The binder covered a mostly helical surface of 4-carboxymuconolactone decarboxylase, where several arginines lie among histidines, other polar residues and small nonpolar side chains. All structures and binding effects described here were predicted by computation, and none was measured.

Target sequence: MSDNKYESGLAMRKQVLGDDHVQRSLDRASEFTRPIQELATGYCWGEIWTREGLSLRERSLINLGMLTALNRSHELAVHVRGAVRNGCTRQEIQEALLQASVYCGMPAGLEAFRVADQTLDAVDREREAANGSDGSAPARDPEVSADEGK

Starting design, a 71-residue minibinder: SAPRLSPEQQWELKIDFKFYYEEKHGEYLDVNNLTNEQLDEFVEFIREQEPQYLDAVIELAEELKAENAAQ

Backbone model:
């Protein structure tokens, strides 16, 4: 597979999920798991996430729904942070999880909400700590208008 | 001593521990509010699974235990 696809995929993966998370995933790969990690980086991140047909924000919201339906709570936690990094609001994340809950099952939806709530709370605490460490008042999430939805 | 972990690195290690803990104990764990007993188990989890982070996690656990005592 082309090294250019892998390198663009690695950059995209880090942009969405964060440098530390991605580096840790790559560092934990064994000889046995390396081929699937290369496929994930080169194909998932390098070929699909890079397509212009949906924004990164839209792709994140779709992924939250799919991970909820698959009951992949660990990956859901990671992708909730990715969704925030891609510009999704707390309200948009809530709406995506509601949609998945009613189409895919309430037990998975209830778990997804608990995981997302904890994850978003952690992000808020991190932002408050960073602002407190530099002496500035904590930055609030932008006051965008009410959920614009589609 | 080991470099201090970023908040995101701390969160990711706690998330790994959460899913390990819940599978092992069948009990809910809130990564934002670890009890002292859960913090001790978190250190042991890191000792066994991610020893490169052990020193930093010991320091983090002591900080969080101090916060728990202050409540």
């Amino acid at each position: 597979m082309s090294d250019n696809k892998y390198e663009s995929g690695l950059a995209m993966r880090k942009q969405v999920l964060g440098d530390d998370h991605v580096q840790r995933s790559l560092d934990r790969a064994s000889e046995f798991t390396r081929p699937i990690q290369e496929l994930a980086t080169g194909y998932c991140w390098g070929e699909i996430w890079t397509r212009e047909g949906l924004s990164l924000r839209e792709r994140s919201l779709i992924n939250l729904g799919m991970l909820t339906a698959l009951n992949r709570s660990h990956e859901l936690a990671v992708h909730v942070r990715g969704a925030v990094r891609n510009g999704c609001t707390r309200q948009e994340i809530q709406e995506a999880l509601l949609q998945a809950s009613v189409y895919c099952g309430m037990p998975a939806g209830l778990e997804a909400f608990r995981v997302a709530d904890q994850t978003l709370d952690a992000v808020d605490r991190e932002r408050e700590a960073a602002n407190g460490s530099d002496g500035s008042a904590p930055a609030r999430d932008p006051e965008v208008s009410a959920d614009e939805g589609k | 001593s080991a470099p201090r972990l970023s908040p995101e690195q701390q969160w990711e290690l706690k998330i790994d521990f959460k899913f390990y803990y819940e599978e092992k104990h069948g009990e809910y764990l809130d990564v934002n509010n670890l009890t002292n007993e859960q913090l001790d188990e978190f250190v042991e989890f890191i000792r066994e699974q991610e020893p490169q982070y052990l020193d930093a996690v010991i320091e983090l656990a002591e900080e969080l235990k101090a916060e728990n005592a202050a409540q």

The binder's first helix supplied much of the starting interface. Its Trp11, Ile15 and Phe19 made nonpolar contacts, while Glu8, Glu12 and Asp16 paired with target arginines. The binder loop from Tyr28 to Asn32 ran past target Gln118, and binder Glu50 reached target Arg24 and Arg28. A script chose the replacements, each time applying them to the best design so far, called the incumbent.

## Trial 1: Val31Asn

Val31Asn lowered predicted affinity and was discarded. This loop valine had hydrogen-bonded to target Gln118 through its backbone, which asparagine could in principle also do. The variant could not be placed reliably on the target, so the contacts left the loss unexplained.

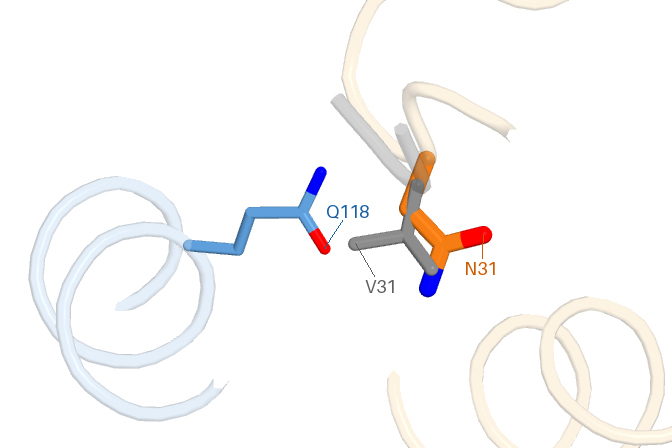
Val31Asn beside target Gln118, with the old side chain in gray, the new one in orange and the target residue in blue. Throughout, dashed lines are the polar contacts of just the one model drawn; the discussion ignores those that don't recur across predictions.

## Trial 2: Leu13Trp

With Leu13Trp, predicted binding was weaker. Leu13, on the first helix, had only grazed target Arg24. Tryptophan lay against that arginine, but the backbone hydrogen bond from binder Val31 to target Gln118 disappeared. The bulky ring may have shifted the binder, trading a distant contact for a local one.

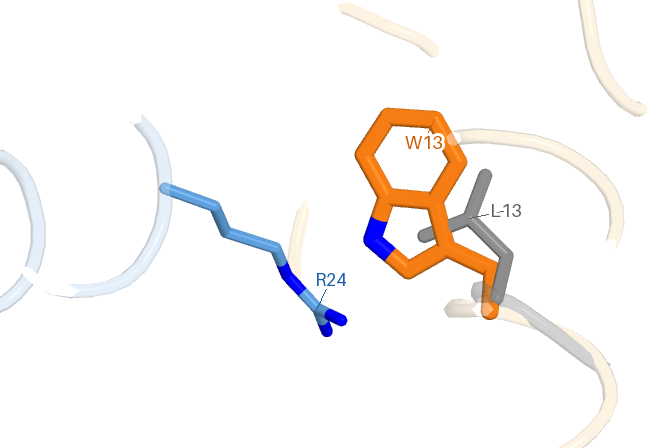
Leu13Trp next to target Arg24.

## Trial 3: Trp11Tyr/Asp30Gln/Val31Gln

The Trp11Tyr/Asp30Gln/Val31Gln variant was predicted to bind far worse. Binder Trp11 had rested against target Ala77, Arg81, Thr119 and Ala122, while loop residues Asp30 and Val31 contacted target Gln118. No dependable arrangement emerged for the variant. Tyrosine's smaller ring may have covered the patch poorly, although the loop replacements could also have been responsible.

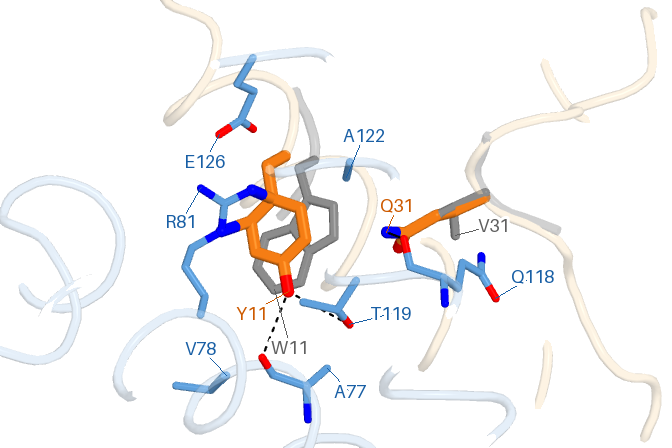
Trp11Tyr and Val31Gln with target residues including Ala77, Arg81, Gln118, Thr119 and Ala122.

## Trial 4: Trp11Leu/Asp16Trp

Predicted affinity fell sharply with Trp11Leu/Asp16Trp, and the binder's position became uncertain. Binder Asp16 had formed a salt bridge with target Arg24 and a hydrogen bond with target His74. Tryptophan there removed the charge and added bulk, while leucine at position 11 offered much less surface than the original ring. Either could have been costly.

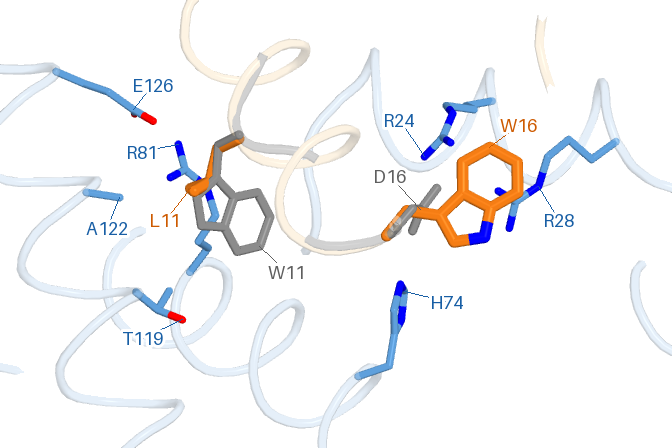
Trp11Leu/Asp16Trp laid onto the incumbent's pose, near target Arg24, His74, Arg81 and Ala122.

## Trial 5: Asp16Thr/Glu50Trp

Asp16Thr/Glu50Trp was predicted to be very harmful. Binder Asp16 on the helix and Glu50 in a loop had both paired with target Arg24, and Glu50 with target Arg28 as well. The new contacts could not be trusted, but withdrawing negative charge from this basic patch was a plausible cause.

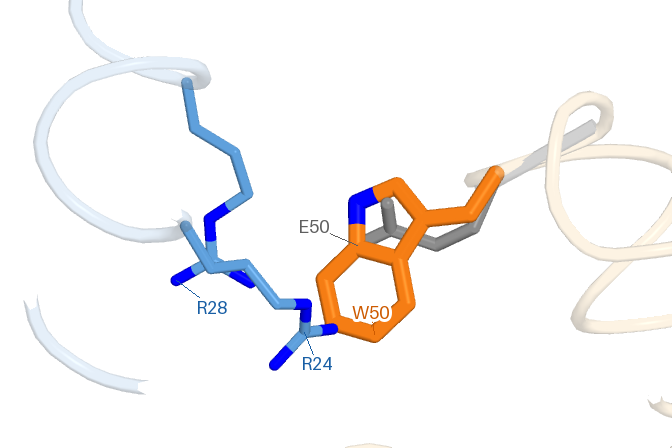
Glu50Trp superimposed on the incumbent's pose, with target Arg24 and Arg28.

## Trial 6: Glu12Pro

Glu12Pro made predicted binding much weaker and left no reliable model of the complex. The glutamate had hydrogen-bonded to target His21 and formed a salt bridge with target Arg24, lying against both. Proline's side chain can make neither bond, and its lack of a backbone amide hydrogen probably disturbed the first helix too.

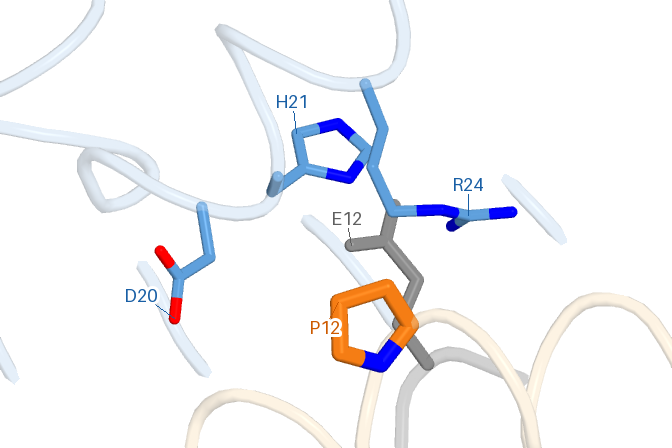
Glu12Pro facing target Asp20, His21 and Arg24.

## Trial 7: Ser6Lys/Trp11Asp/Tyr28Ser

Ser6Lys/Trp11Asp/Tyr28Ser gave far lower predicted affinity. Binder Ser6, just before the helix, had brushed target Asp20, and binder Tyr28 had hydrogen-bonded to target Gln118. The variant's placement was unresolved. A small charged aspartate seemed a poor substitute for the broad ring of Trp11, though its effect was not isolated.

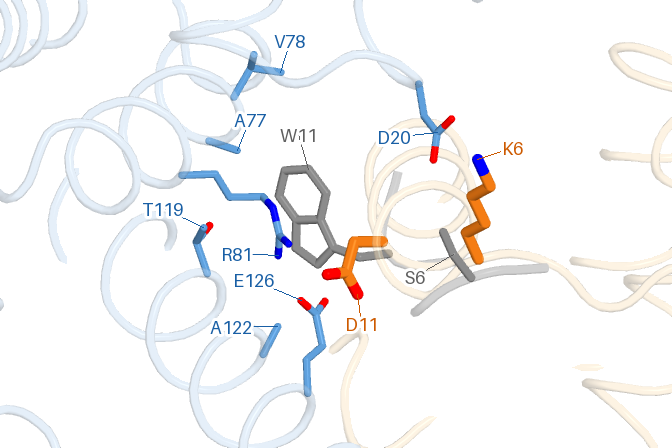
Trp11Asp and Ser6Lys overlaid on the incumbent's pose, near target Asp20, Ala77, Arg81 and Ala122.

## Trial 8: Glu12Asp/Lys18Asn/Leu29Val

The design carrying Glu12Asp/Lys18Asn/Leu29Val was predicted to bind worse, so the starting design remained the incumbent. The replacements shortened the acid facing target His21 and Arg24, removed a helix lysine at the edge of target Gln118, and altered a loop residue whose backbone bonded to that glutamine. Without a trustworthy pose, the cause stayed open.

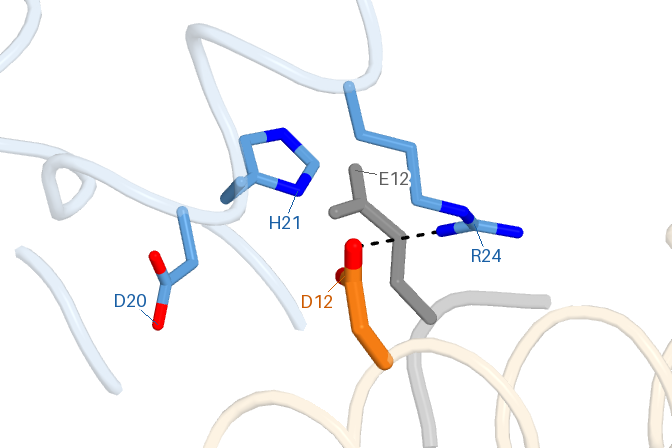
Glu12Asp alongside target Asp20, His21 and Arg24.

## Trial 9: Glu12Asp/Tyr28Lys

Glu12Asp/Tyr28Lys raised predicted affinity, and this design became the incumbent. Binder Asp12 kept the hydrogen bond to target His21 and still touched target Arg24, though without the salt bridge. Binder Lys28 exchanged tyrosine's hydrogen bond to target Gln118 for a salt bridge with target Glu111, and lay against target Arg114 despite their like charges.

Elsewhere, binder Glu8 gained contact with target Gly18, His21 and the backbone of Asp20, while binder Leu29 lost its backbone bond to target Gln118. The new charge pair may have driven the gain, but neither replacement was tested alone.

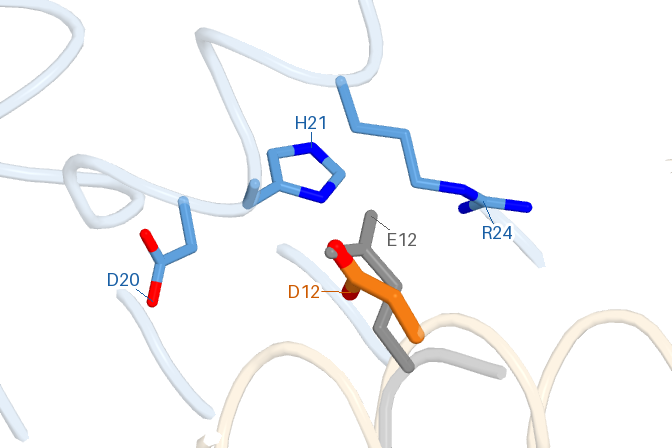
Glu12Asp with target Asp20, His21 and Arg24.

## Trial 10: Leu13Gln

Leu13Gln was predicted to be harmful and was dropped. Both side chains only skimmed target Arg24, but binder Glu8 lost its contact with target Gly18 and its bond to the backbone of target Asp20. Since tryptophan had also fared worse here, leucine may have helped position the helix. The local contacts offered no explanation.

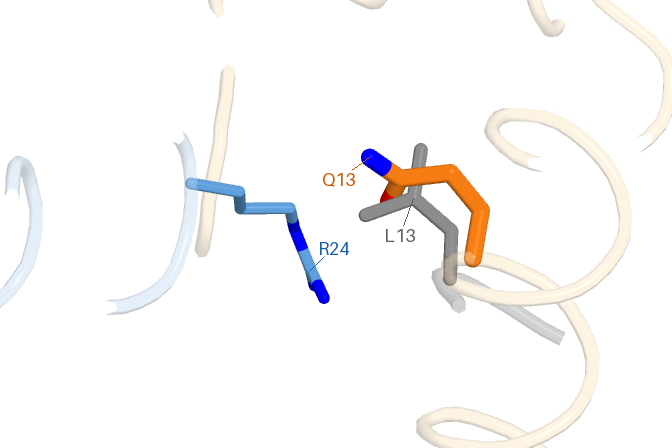
Leu13Gln near target Arg24.

## Trial 11: Asp12Gln/Asp16Glu/Asn32Tyr

Predicted binding was far weaker after Asp12Gln/Asp16Glu/Asn32Tyr, with no credible placement. In the incumbent, binder Asp12 had bonded to target His21, and binder Asp16 had bridged target Arg24 and Arg28. Binder Asn32 had hydrogen-bonded to target Asp121 and the backbone of target Gln118. Tyrosine probably could not reproduce that compact amide's geometry, but neutralizing one helix acid and lengthening the other may also have mattered.

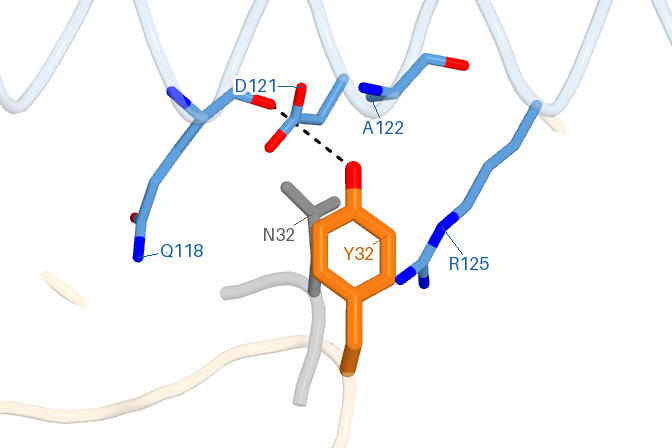
Asn32Tyr among target Gln118, Asp121, Ala122 and Arg125.

## Trial 12: Gln9Met/Ile15Leu/Glu50Asp

Gln9Met/Ile15Leu/Glu50Asp strengthened predicted binding, and all three replacements were carried forward. On the binder helix, Met9 kept contact with target Asp20 and added Arg24, while Leu15 kept target Ala77 and added His74. Binder Asp50 preserved the salt bridge to target Arg24, and binder Asp12 now formed one too. Broader nonpolar contact around intact charge pairs was a likely explanation, though no single replacement could be credited.

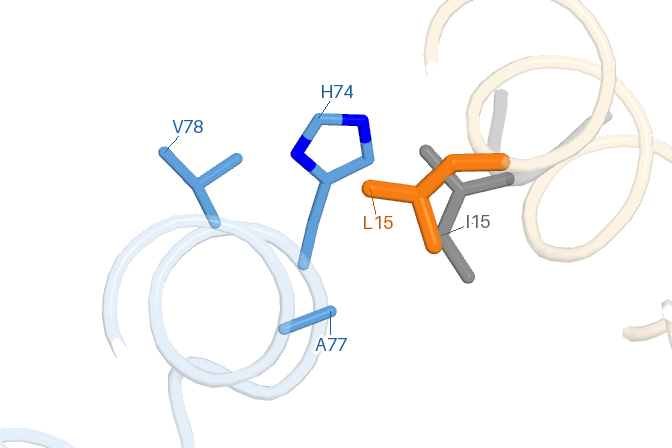
Ile15Leu beside target His74, Ala77 and Val78.

## Trial 13: Asp30Gly/Asn32His

Predicted affinity was lower with Asp30Gly/Asn32His. Binder Gly30 retained little of the aspartate's contact with target Gln118. Binder His32 still rested on target Ala122 and Arg125, but lost asparagine's hydrogen bonds to target Gln118, Asp121 and Arg125. Binder Trp11 also exchanged target Thr119 for Val78. The missing bonds, a more flexible loop, or both could have accounted for the result.

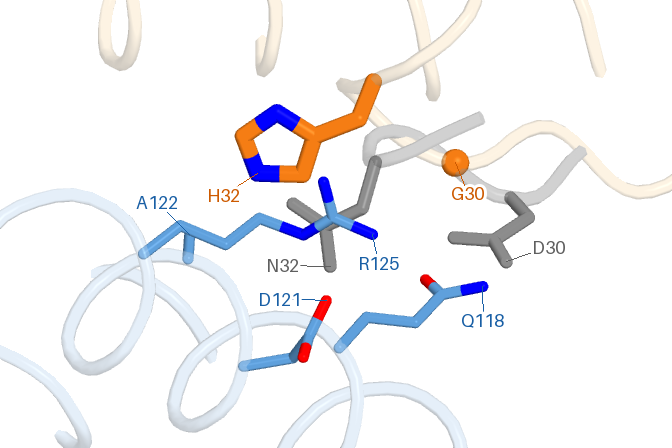
Asp30Gly/Asn32His with target Gln118, Asp121, Ala122 and Arg125.

## Trial 14: Glu23Arg

Glu23Arg was predicted to be harmless but offered no advantage, so the incumbent stayed. Neither side chain made a persistent contact with the target, which probably explained why the charge reversal was tolerated. Binder Trp11 picked up a contact with target Val78 without evident benefit.

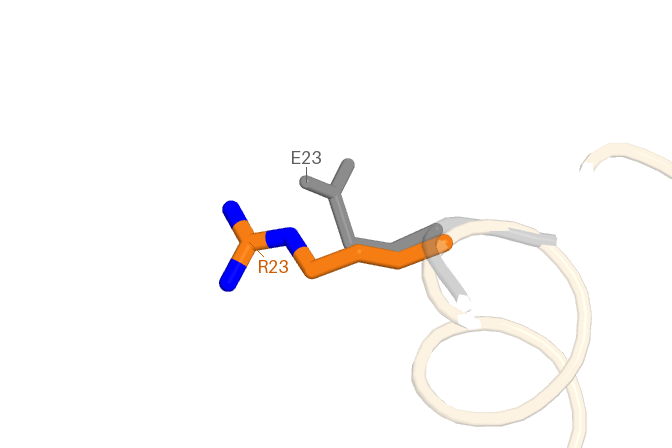
Glu23Arg, with no target residue close enough to be drawn.

## Trial 15: Leu13Ala/Asp16Asn/Leu29Glu

The Leu13Ala/Asp16Asn/Leu29Glu design was predicted to bind much worse. Binder Asn16 kept the hydrogen bond to target His74 but lost the salt bridges to target Arg24 and Arg28. Binder Leu13 had by now settled against target Arg24, which alanine scarcely reached, while position 29 remained marginal to target Arg114 and Gln118.

Binder Met9 and Asp12 also lost packing against target Arg24 and His21, respectively, and a new bridge from binder Asp50 to target Arg28 did not compensate. The charge at position 16 looked important, although the other replacements may have shared the blame.

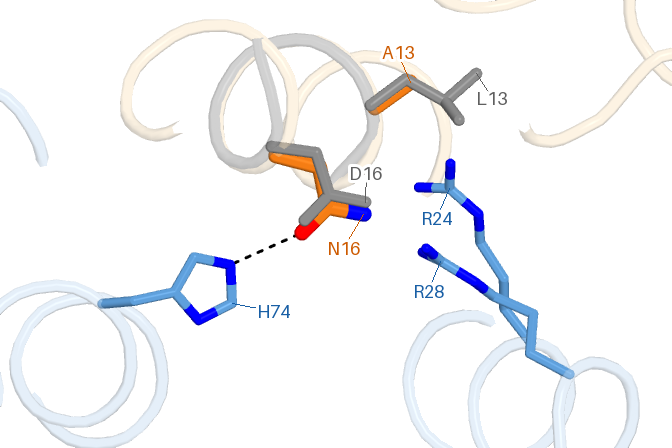
Asp16Asn and Leu13Ala facing target Arg24, Arg28 and His74.

## Trial 16: Lys18Asn/Glu22Asp

Lys18Asn/Glu22Asp weakened predicted binding. Binder Lys18 had hydrogen-bonded to target Gln118 while sitting near the like charge of target Arg114. Binder Glu22 had paired with that arginine, close to target Glu111. Neither shorter side chain held a lasting contact. The lost attractions apparently outweighed any relief from repulsion, even though binder Leu29 regained its backbone bond to target Gln118.

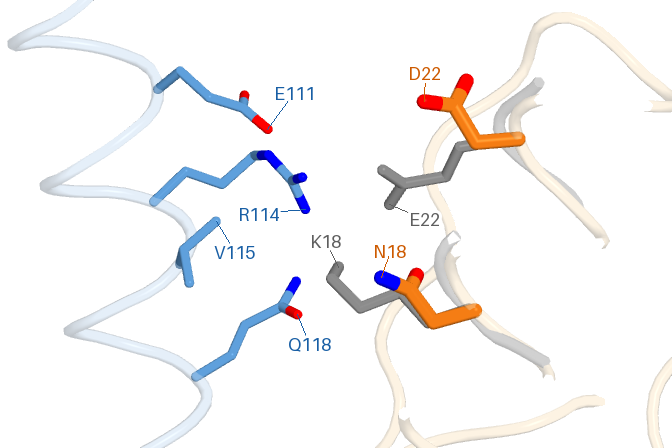
Lys18Asn/Glu22Asp near target Glu111, Arg114, Val115 and Gln118.

## Trial 17: Glu8Lys/Asp12Thr/Phe19Tyr

A large drop in predicted affinity followed Glu8Lys/Asp12Thr/Phe19Tyr. Binder Glu8 and Asp12 had paired with target Arg85 and Arg24, respectively, and binder Phe19 had lain against target Ser73 and His74. The variant had no well-defined binding mode. Reversing one charge and removing another opposite arginines was probably unfavorable, and the added hydroxyl could not be judged separately.

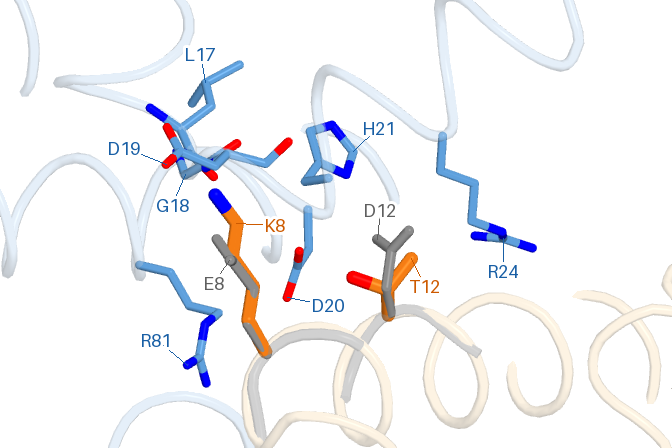
Glu8Lys and Asp12Thr laid onto the incumbent's pose, near target Asp20, His21, Arg24 and Arg81.

## Trial 18: Lys18Met

Lys18Met was predicted to be helpful and was kept. Methionine gave up lysine's hydrogen bond to target Gln118 and only lightly touched target Arg114, Val115 and Gln118, but it removed a positive charge beside that arginine. The backbone of binder Leu29 gained hydrogen bonds to target Arg114 and Gln118, suggesting that the loop sat better. Asparagine had also removed the charge in earlier trials, but it is shorter and polar, and had always come with other replacements.

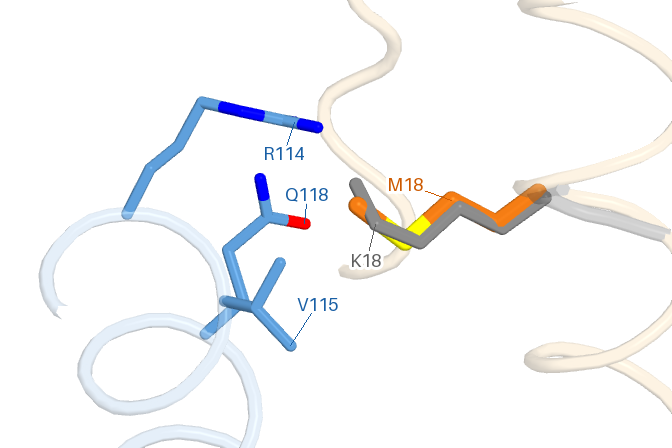
Lys18Met beside target Arg114, Val115 and Gln118.

## What the predictions favored

The best design came from trial 18 and was predicted to bind far better than the start, with a confidently modelled interface. It carried Gln9Met/Glu12Asp/Ile15Leu/Lys18Met/Tyr28Lys/Glu50Asp.

Final sequence: SAPRLSPEMQWDLKLDFMFYYEEKHGEKLDVNNLTNEQLDEFVEFIREQDPQYLDAVIELAEELKAENAAQ

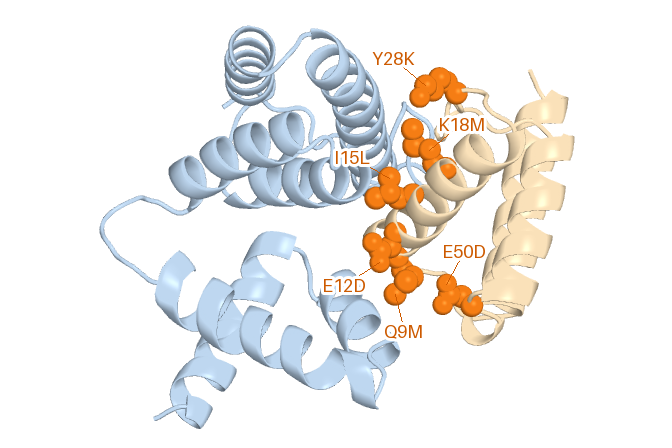
The final complex, with the target in pale blue, the binder in pale orange and side chains that differ from the start as orange spheres.

The predictions favored acids opposite the target's arginines: binder Asp12, Asp16 and Asp50 around target Arg24 and Arg28, binder Glu8 at target Arg85, and binder Glu22 at target Arg114. Alongside them, the helix presented a large aromatic at position 11 and nonpolar side chains at 9, 15 and 19, with leucine preferred at 13 and methionine over lysine at 18. In the binder loop, Lys28 complemented target Glu111, the backbones of Leu29 and Val31 held target Gln118, and the small amide of Asn32 bonded to target Gln118 and Asp121.

The predictions argued against proline within the helix and asparagine at position 31. Designs that shrank Trp11, neutralized the interface acids or enlarged Asn32 were also predicted to bind worse, although that evidence came largely from combined replacements.